Interviewer: The target is the (S)-ureidoglycine aminohydrolase cupin domain-containing protein from Saccharomycetales: MPLTYKKRSEAYEVTPPQIAPNSFLGDVIASETSKEEQITGGFYKVIPGEPLTYTYGYDELKIVLEVNNGTFTVTDEEGTTVDAKPGDVLYFKKGSTITFKVEGGEDAYAYNFYAGKKYFGQV

The starting minibinder is: QLGLSPEMVRLALKNYNLEMKLMEEQKRKAKPEEKEDYERLMREQREIFEAFMRRYEERKRRRQ

Folding the sequences together gives this model.
Amino acid sequence: MPLTYKKRSEAYEVTPPQIAPNSFLGDVIASETSKEEQITGGFYKVIPGEPLTYTYGYDELKIVLEVNNGTFTVTDEEGTTVDAKPGDVLYFKKGSTITFKVEGGEDAYAYNFYAGKKYFGQV
Amino acid sequence: QLGLSPEMVRLALKNYNLEMKLMEEQKRKAKPEEKEDYERLMREQREIFEAFMRRYEERKRRRQ
């Protein structure tokens, strides 16, 4: 099938599994190609707590969908920090180390869609 | 420029160790024809993380 379609209820509304104290991440869609060529998309939710510092084994694009009741900062290994807002687009180069942090009250969070050159289910 | 703090490096190492454990588990459960894919991923991830650590150690040396 040339088109793969995921309804909002099968994608945006699916609660991503928790992968770290402040982070929930879950793949929802991927190309049906060899693993070396696979493109995978999913959702990433961030809440207050111990930040996630992640070393990318692949190239990834991210769009910020929501930032509620707090601030969402993304910091690269050179110390460059952006205050990410809904609609912002981020690119993470393979080999980079990035810190994701949300500050705010108990109900603060950020929500993102990502697309990366990675295997479906790869961490 | 601000560089990586020791805390950020600690968190990077923590996440890297968890990822490597998860990849090992994925490899163990994978179909026979897919095990080499996970072996390659793990090698690549190790090389990438080691390069990151070398960059951090070089920056730390220059600050001393």
């Amino acid at each position: 099938m040339p088109l793969t379609y995921k309804k909002r209820s099968e994608a945006y509304e699916v609660t991503p599994p928790q992968i770290a104290p402040n982070s929930f991440l879950g793949d929802v869609i991927a190309s049906e190609t060899s693993k070396e060529e696979q493109i995978t998309g999913g959702f990433y939710k961030v809440i207050p707590g111990e930040p996630l510092t992640y070393t990318y084994g692949y190239d990834e694009l991210k769009i910020v969908l929501e930032v509620n009741n707090g601030t969402f900062t993304v910091t690269d290994e050179e110390g460059t920090t952006v205050d990410a807002k809904p609609g912002d687009v981020l690119y993470f180069k393979k080999g980079s180390t990035i810190t994701f942090k949300v500050e705010g009250g108990e109900d603060a969070y950020a929500y993102n869609f990502y697309a990366g050159k990675k295997y479906f289910g790869q961490v | 420029q601000l560089g990586l703090s020791p805390e950020m490096v600690r968190l990077a190492l923590k996440n890297y160790n968890l990822e490597m454990k998860l990849m090992e588990e994925q490899k163990r459960k994978a179909k026979p024809e897919e095990k080499e894919d996970y072996e390659r991923l793990m090698r690549e991830q190790r090389e990438i993380f080691e390069a990151f650590m070398r960059r951090y150690e070089e920056r730390k040396r220059r600050r001393q």

Designer: All structures and outcomes here are a model's predictions, unverified by measurement.

Interviewer: Binder Ala12 rests on target Thr53, and binder Phe49 on target Thr55. Estimate whether Ala12Leu with Phe49Leu improves, impairs or maintains binding.

Designer: It likely impairs it greatly. No reliable bound arrangement emerges, so contacts cannot tell us which substitution is responsible.

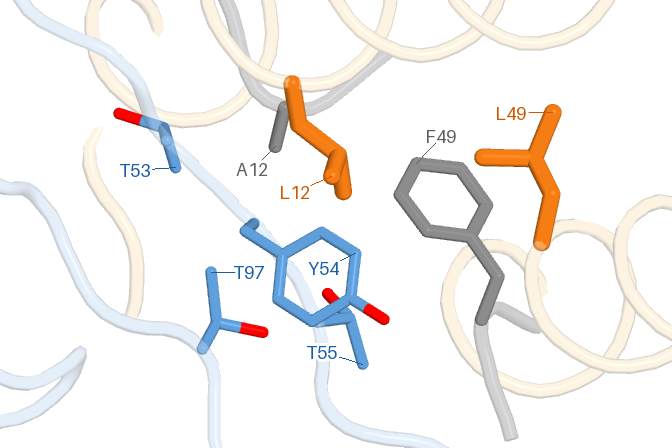
Ala12Leu and Phe49Leu near target Thr53 and Thr55, with old side chains gray, new ones orange and target residues blue. Only one of the repeated predictions is pictured each time, with dashes for its possible hydrogen bonds; only those that persist from model to model count as bonds in the text.

Interviewer: How would Leu4Met with Asn15Phe change engagement? The leucine touches target Glu77, and the asparagine target Leu52.

Designer: Predicted engagement strengthens, making this the parent sequence. Met4 adds a backbone hydrogen bond with target Glu77, while Phe15 nestles among target Ile19, Leu52, Tyr54 and Val123. Either the bond or the hydrophobic burial could help.

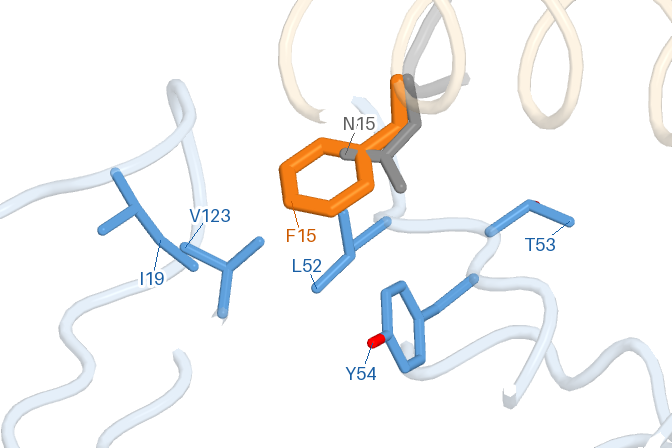
Asn15Phe among target Ile19, Leu52, Tyr54 and Val123.

Interviewer: Binder Gln1 has no steady partner, Met4 meets target Glu77, and Phe52 meets target Glu77 and Thr97. What happens with Gln1Ser, Met4Ile and Phe52Tyr?

Designer: Predicted binding decreases. Ser1 grazes target Gly79 and the other two keep their partners, so the contacts leave this unexplained.

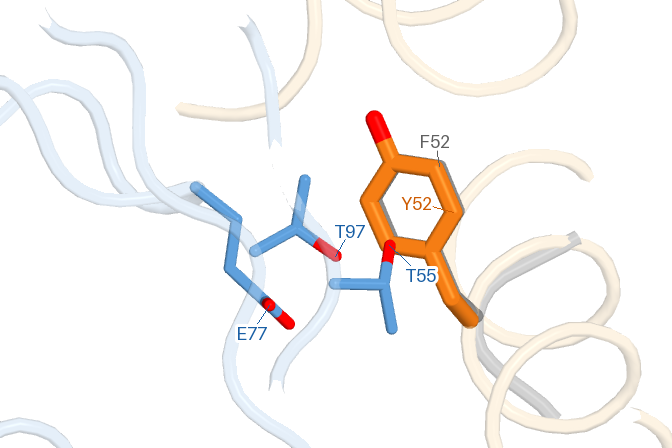
Phe52Tyr beside target Glu77 and Thr97.

Interviewer: Do Met8Gln, Glu19Gln and Glu34Asp make the binder less sticky? The old residues respectively touch target Glu77, hydrogen-bond to target Tyr54 and touch target Lys35.

Designer: Yes, much less sticky in the model. Gln8 only skims target threonines, Gln19 bonds to target Val123's backbone, and Asp34 has no steady contact. Lost packing at binder positions 8 and 34 may contribute.

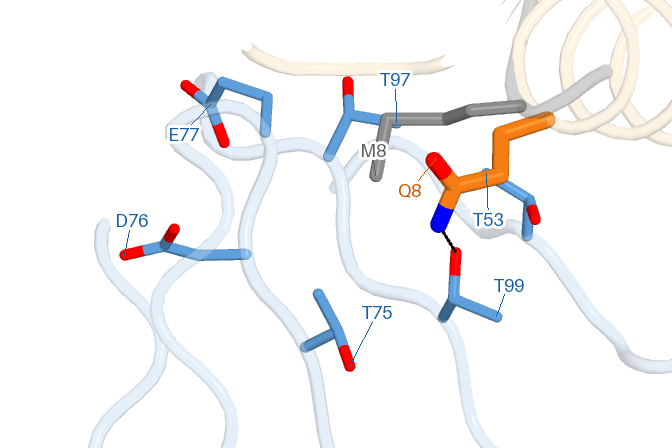
Met8Gln near target Thr53, Glu77 and Thr99.

Interviewer: Binder Leu2 grazes target Gly79, while Glu19 and Gln26 hydrogen-bond to target Tyr54 and the Gly121 backbone, respectively. What is your estimate for Leu2Lys, Glu19Gln and Gln26Asp?

Designer: Binding likely improves, and this becomes the parent sequence. Lys2 brushes target Glu78, Gln19 bonds to target Val123's backbone, and Asp26 lies against target Tyr119 and hydrogen-bonds to it. These polar pairings may fit better, though Glu19Gln also appeared in the previous setback.

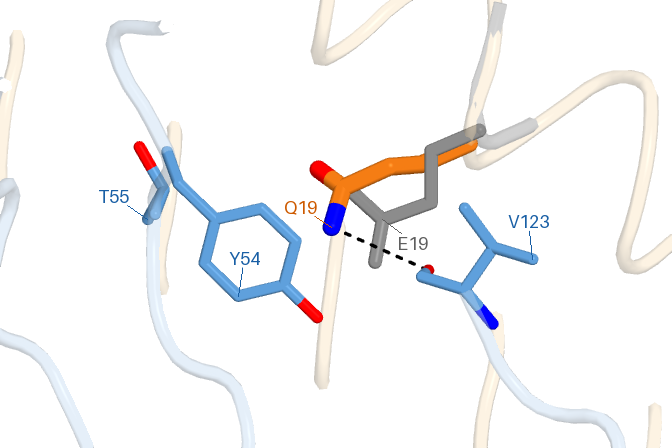
Glu19Gln near target Tyr54, Thr55 and Val123.

Interviewer: How would Leu22Gln and Leu41Phe affect engagement? These leucines lean on target Val123 and Tyr119, respectively.

Designer: Modelled engagement strengthens, and both join the parent sequence. Gln22 hardly reaches target Val123, but Phe41 spans target Lys35, Glu36 and Tyr119, perhaps because a broad ring covers that surface better. Binder Gln19 also gains a bond to target Thr55's backbone.

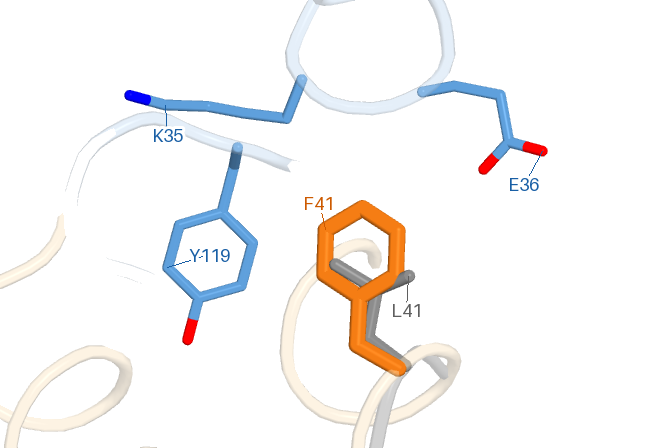
Leu41Phe beside target Lys35, Glu36 and Tyr119.

Interviewer: Binder Phe15 covers target Ile19, Ala20, Leu52, Tyr54 and Val123, and binder Phe52 touches target Glu77 and Thr97. What happens with Phe15Asn and Phe52Tyr?

Designer: Predicted binding stays about level, and the parent sequence stands. Asn15 touches target Thr53 and Tyr54, Tyr52 keeps the same partners, and binder Arg10 gains a salt bridge to target Glu50, possibly compensating. The ring at binder position 15 appears dispensable here.

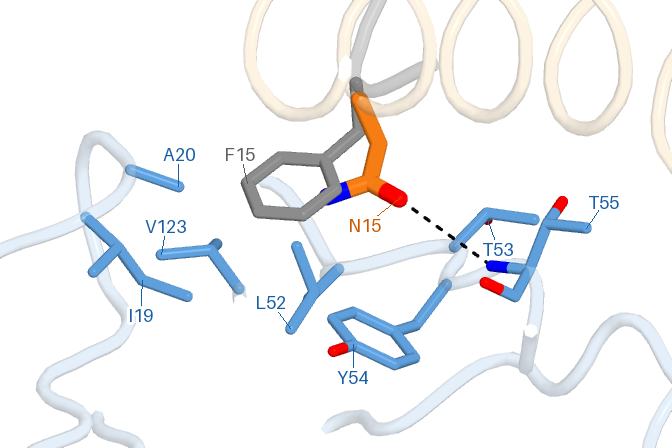
Phe15Asn among target Ile19, Leu52, Tyr54 and Val123.

Interviewer: Binder Met4 lies across target Thr53, Glu77 and Thr97, and binder Gln45 hydrogen-bonds to target Thr55's backbone. Is a Met4Phe and Gln45Arg variant less sticky?

Designer: Yes, far less, by prediction. Phe4 retains only target Glu77, and Arg45 touches target Gly57 without the former bond. Both replacements may be too bulky for their sites.

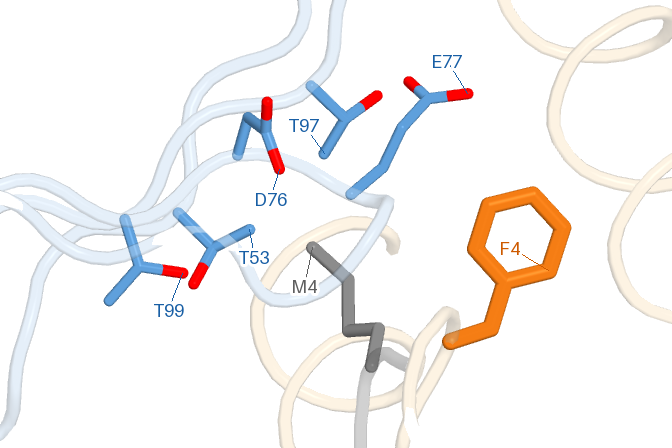
Met4Phe near target Thr53, Glu77 and Thr97.

Interviewer: Estimate the effect of Gln1Lys, Met23Ser and Asp26Ile. The glutamine brushes target Glu78, the methionine skims target Tyr119 and Gln122, and the aspartate bonds to that tyrosine.

Designer: They likely impair binding severely. Lys1 remains peripheral, while Ser23 bonds to target Gln122 and Ile26 rests against it. Isoleucine's side chain cannot hydrogen-bond to target Tyr119, which may be part of the cost.

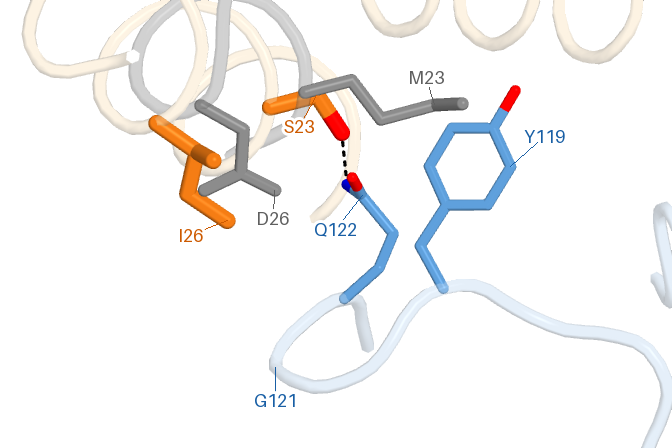
Asp26Ile and Met23Ser near target Tyr119 and Gln122.

Interviewer: Binder Phe52 sits on target Glu77 and Thr97, while binder Arg55 salt-bridges that glutamate and bonds to target Gly95's backbone. How would Phe52Ser with Arg55Tyr change engagement?

Designer: It is expected to weaken. Ser52 hydrogen-bonds to target Thr97, and Tyr55 just reaches target Glu78. That probably cannot repay the lost ring packing and charge pairing.

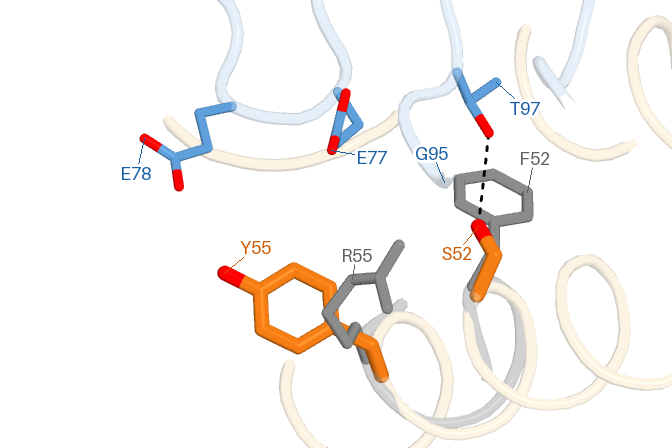
Phe52Ser and Arg55Tyr near target Glu77, Gly95 and Thr97.

Interviewer: Suppose I introduce Ala12Ser and Phe41Tyr. The alanine touches target Thr53, and the phenylalanine target Lys35, Glu36 and Tyr119. What happens?

Designer: Computed binding decreases. Ser12 keeps its partner, while Tyr41 loses target Glu36. Each substitution adds a hydroxyl without a new hydrogen bond to the target, so shedding water may cost more.

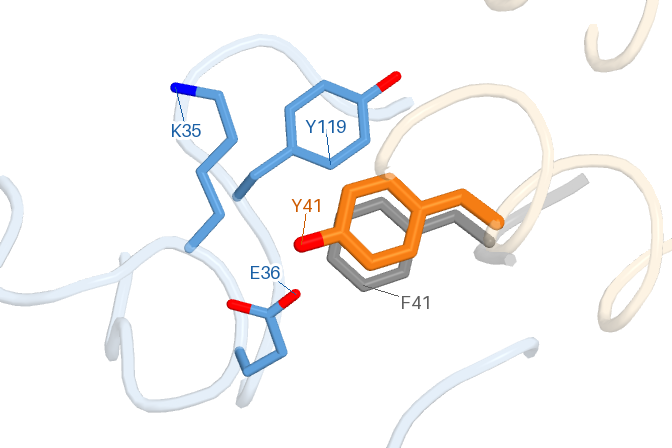
Phe41Tyr beside target Lys35, Glu36 and Tyr119.

Interviewer: Binder Leu11 meets target Glu50 and Pro51, next to binder Ala12 on target Thr53. Do Leu11Arg and Ala12Asn reduce stickiness?

Designer: Yes, in the prediction, although Arg11 and Asn12 add hydrogen bonds to target Thr53 and Thr55, respectively. Binder Met4 loses its backbone bond and threonine packing, suggesting that the larger residues disturb the nearby fit.

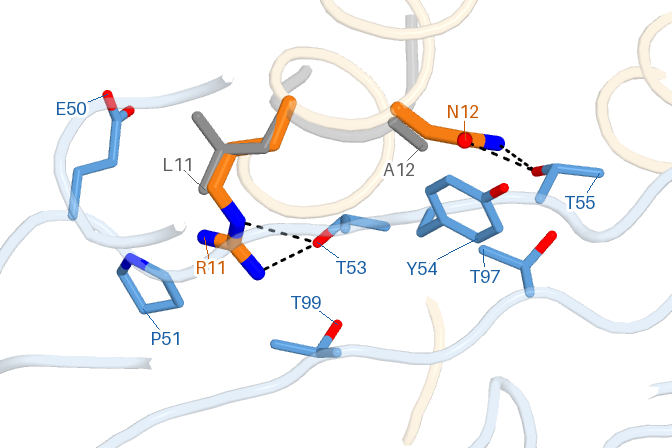
Leu11Arg and Ala12Asn near target Glu50, Thr53 and Thr55.

Interviewer: Binder Phe41 spans target Lys35, Glu36 and Tyr119. Binder Glu44 salt-bridges target Lys94, and binder Gln45 bonds to target Thr55's backbone. Your estimate for Phe41Ala, Glu44Asp and Gln45Tyr?

Designer: This step likely impairs binding greatly. Asp44 keeps the bridge, but Ala41 reaches only target Tyr119, and Tyr45 lies on target Thr55 and Gly57 without the bond. Losing that bond is a plausible cause, as with Gln45Arg.

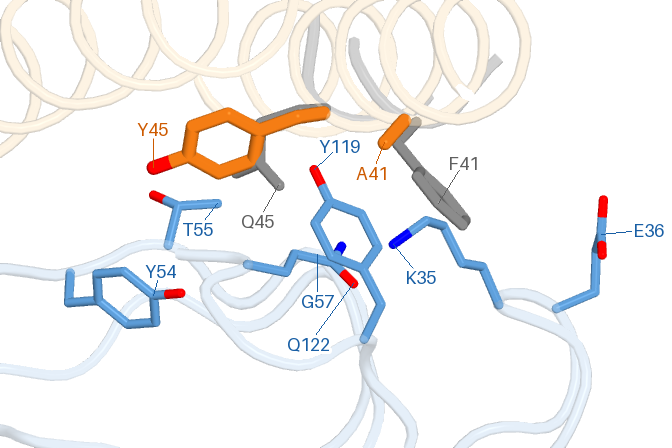
Gln45Tyr and Phe41Ala near target Thr55, Gly57 and Tyr119.

Interviewer: How would Arg10Tyr and Gln19Arg alter engagement? The arginine grazes target Glu50, and the glutamine bonds to the backbones of target Thr55 and Val123.

Designer: Modelled engagement weakens. Tyr10 has no steady partner, yet Arg19 keeps those bonds and adds another to target Tyr54. The contacts offer no clear explanation.

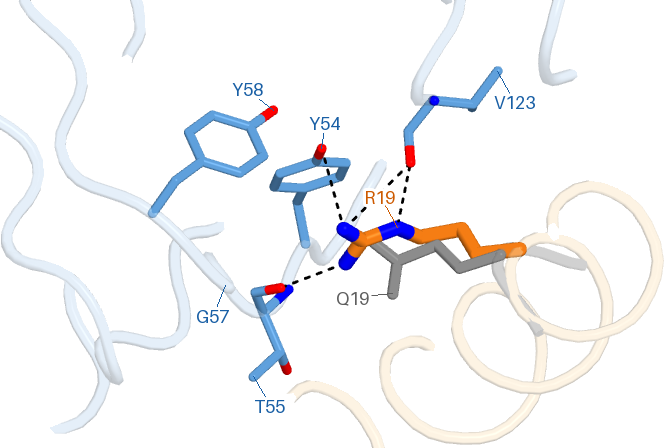
Gln19Arg near target Tyr54, Thr55 and Val123.

Interviewer: What happens with Gln19Asn and Glu44His, given those same backbone bonds and the glutamate's bridge to target Lys94?

Designer: Predicted binding falls. Asn19 only skims target Tyr54 and Val123, probably being too short to bond. His44 hydrogen-bonds to target Lys94, but the charge pairing is gone.

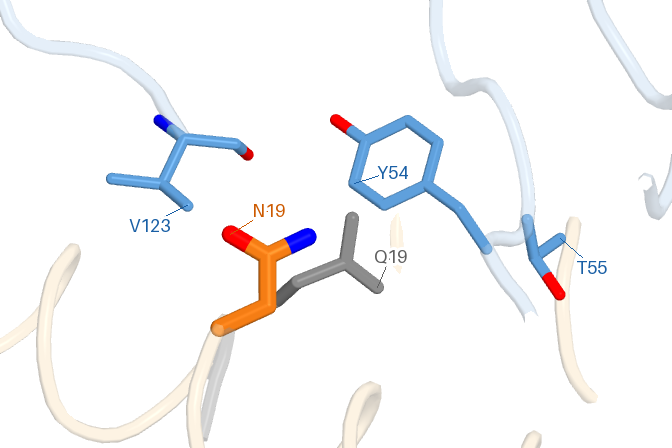
Gln19Asn near target Tyr54, Thr55 and Val123.

Interviewer: Is the binder less sticky with Met8Phe, Glu34Asp and Phe41Pro? The methionine touches target Pro51 and Thr99, the glutamate brushes target Lys35, and the phenylalanine covers target Lys35, Glu36 and Tyr119.

Designer: No, it is predicted to be about equally sticky, so the parent sequence stays. Phe8 spreads over target Thr53, Asp76, Glu77 and Thr97, Asp34 lacks a steady partner, and Pro41 keeps only target Tyr119. The new ring may offset the lost one, despite proline's tendency to disrupt helices.

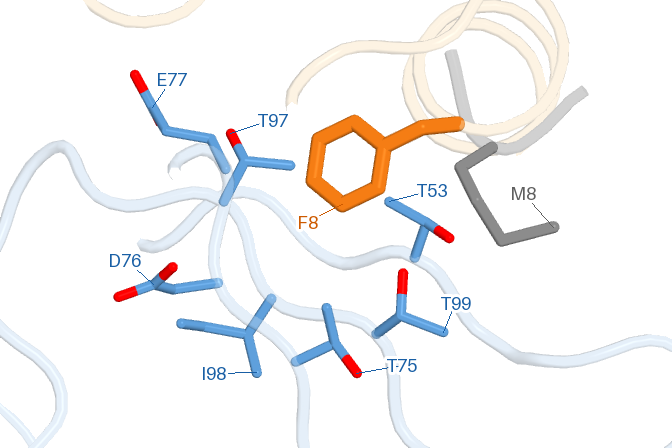
Met8Phe among target Thr53, Asp76, Glu77 and Thr97.

Interviewer: Binder Asp26 bonds to target Tyr119, which binder Phe41 touches along with target Lys35 and Glu36. Estimate the effect of Asp26Tyr with Phe41Glu.

Designer: It likely impairs binding sharply. Tyr26 bonds to target Gly121's backbone instead, and Glu41 retains only target Tyr119. The lost aspartate bond and a negative charge near target Glu36 could both hurt.

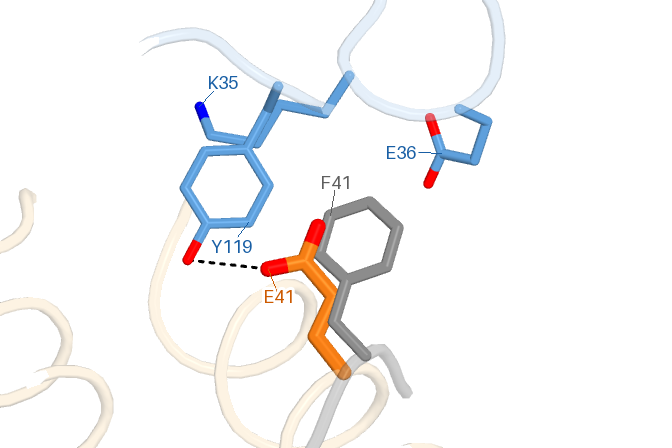
Phe41Glu beside target Lys35, Glu36 and Tyr119.

Interviewer: How would Asp37Ile, Glu44Arg and Ile48Thr change engagement? The aspartate touches target Lys35, the glutamate pairs with target Lys94, and the isoleucine sits against target Gly57, Lys94 and Gly95.

Designer: Predicted engagement weakens greatly. The binder sits differently, and none of the new residues holds a steady contact. Charge reversal beside target Lys94 and reduced hydrophobic packing may undermine the original arrangement.

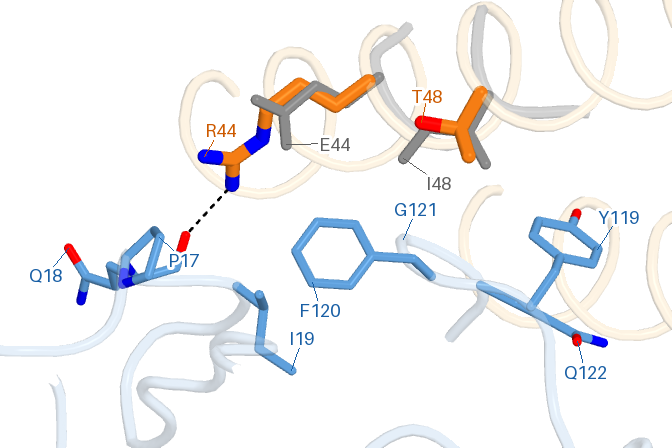
Ile48Thr and Glu44Arg, with the old binder overlaid on the new pose and target Ile19, Tyr119 and Phe120 drawn.

Interviewer: Which design comes out best overall?

Designer: The one carrying Leu2Lys, Leu4Met, Asn15Phe, Glu19Gln, Leu22Gln, Gln26Asp and Leu41Phe. It has a confidently modelled interface and is predicted to bind far better than the start: QKGMSPEMVRLALKFYNLQMKQMEEDKRKAKPEEKEDYERFMREQREIFEAFMRRYEERKRRRQ

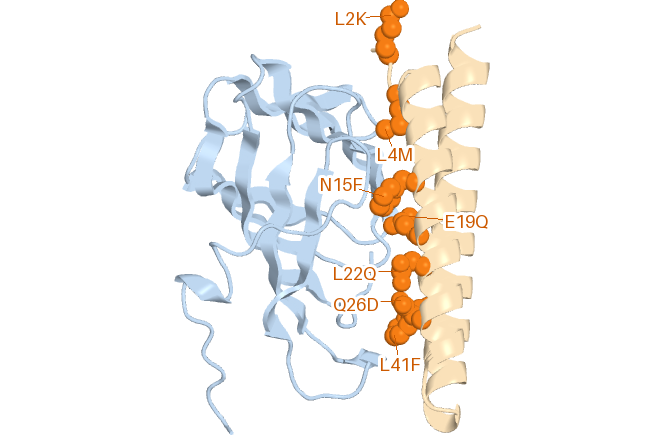
The final complex, with the target pale blue, the binder pale orange and side chains that differ from the start as orange spheres.

Interviewer: What does this target want from a binder?

Designer: Every step combines substitutions, so individual preferences are inferences. In the binder's opening loop and first helix, the predictions favor flexible Met4 across target Thr53, Glu77 and Thr97, hydrophobic residues at 8 and 11, and small Ala12. They also favor binder Gln19, long enough to reach the target backbone, and binder Asp26 bonding to target Tyr119. Binder Phe15 covers a hydrophobic patch but seems replaceable.

In the second helix, they favor Phe41 against target Lys35, Glu36 and Tyr119, although one proline variant holds level. Binder Gln45 supplies a bond to the target backbone, and binder Ile48, Phe49 and Phe52 supply nonpolar packing. Binder Glu44 and Arg55 complement target Lys94 and Glu77.

The predictions disfavor variants that enlarge binder position 12, put bulky residues at 26 or 45, place an acid at 41 or reverse the charge at 44. Extra hydrogen bonds are no guarantee of a predicted gain, especially when existing packing is lost.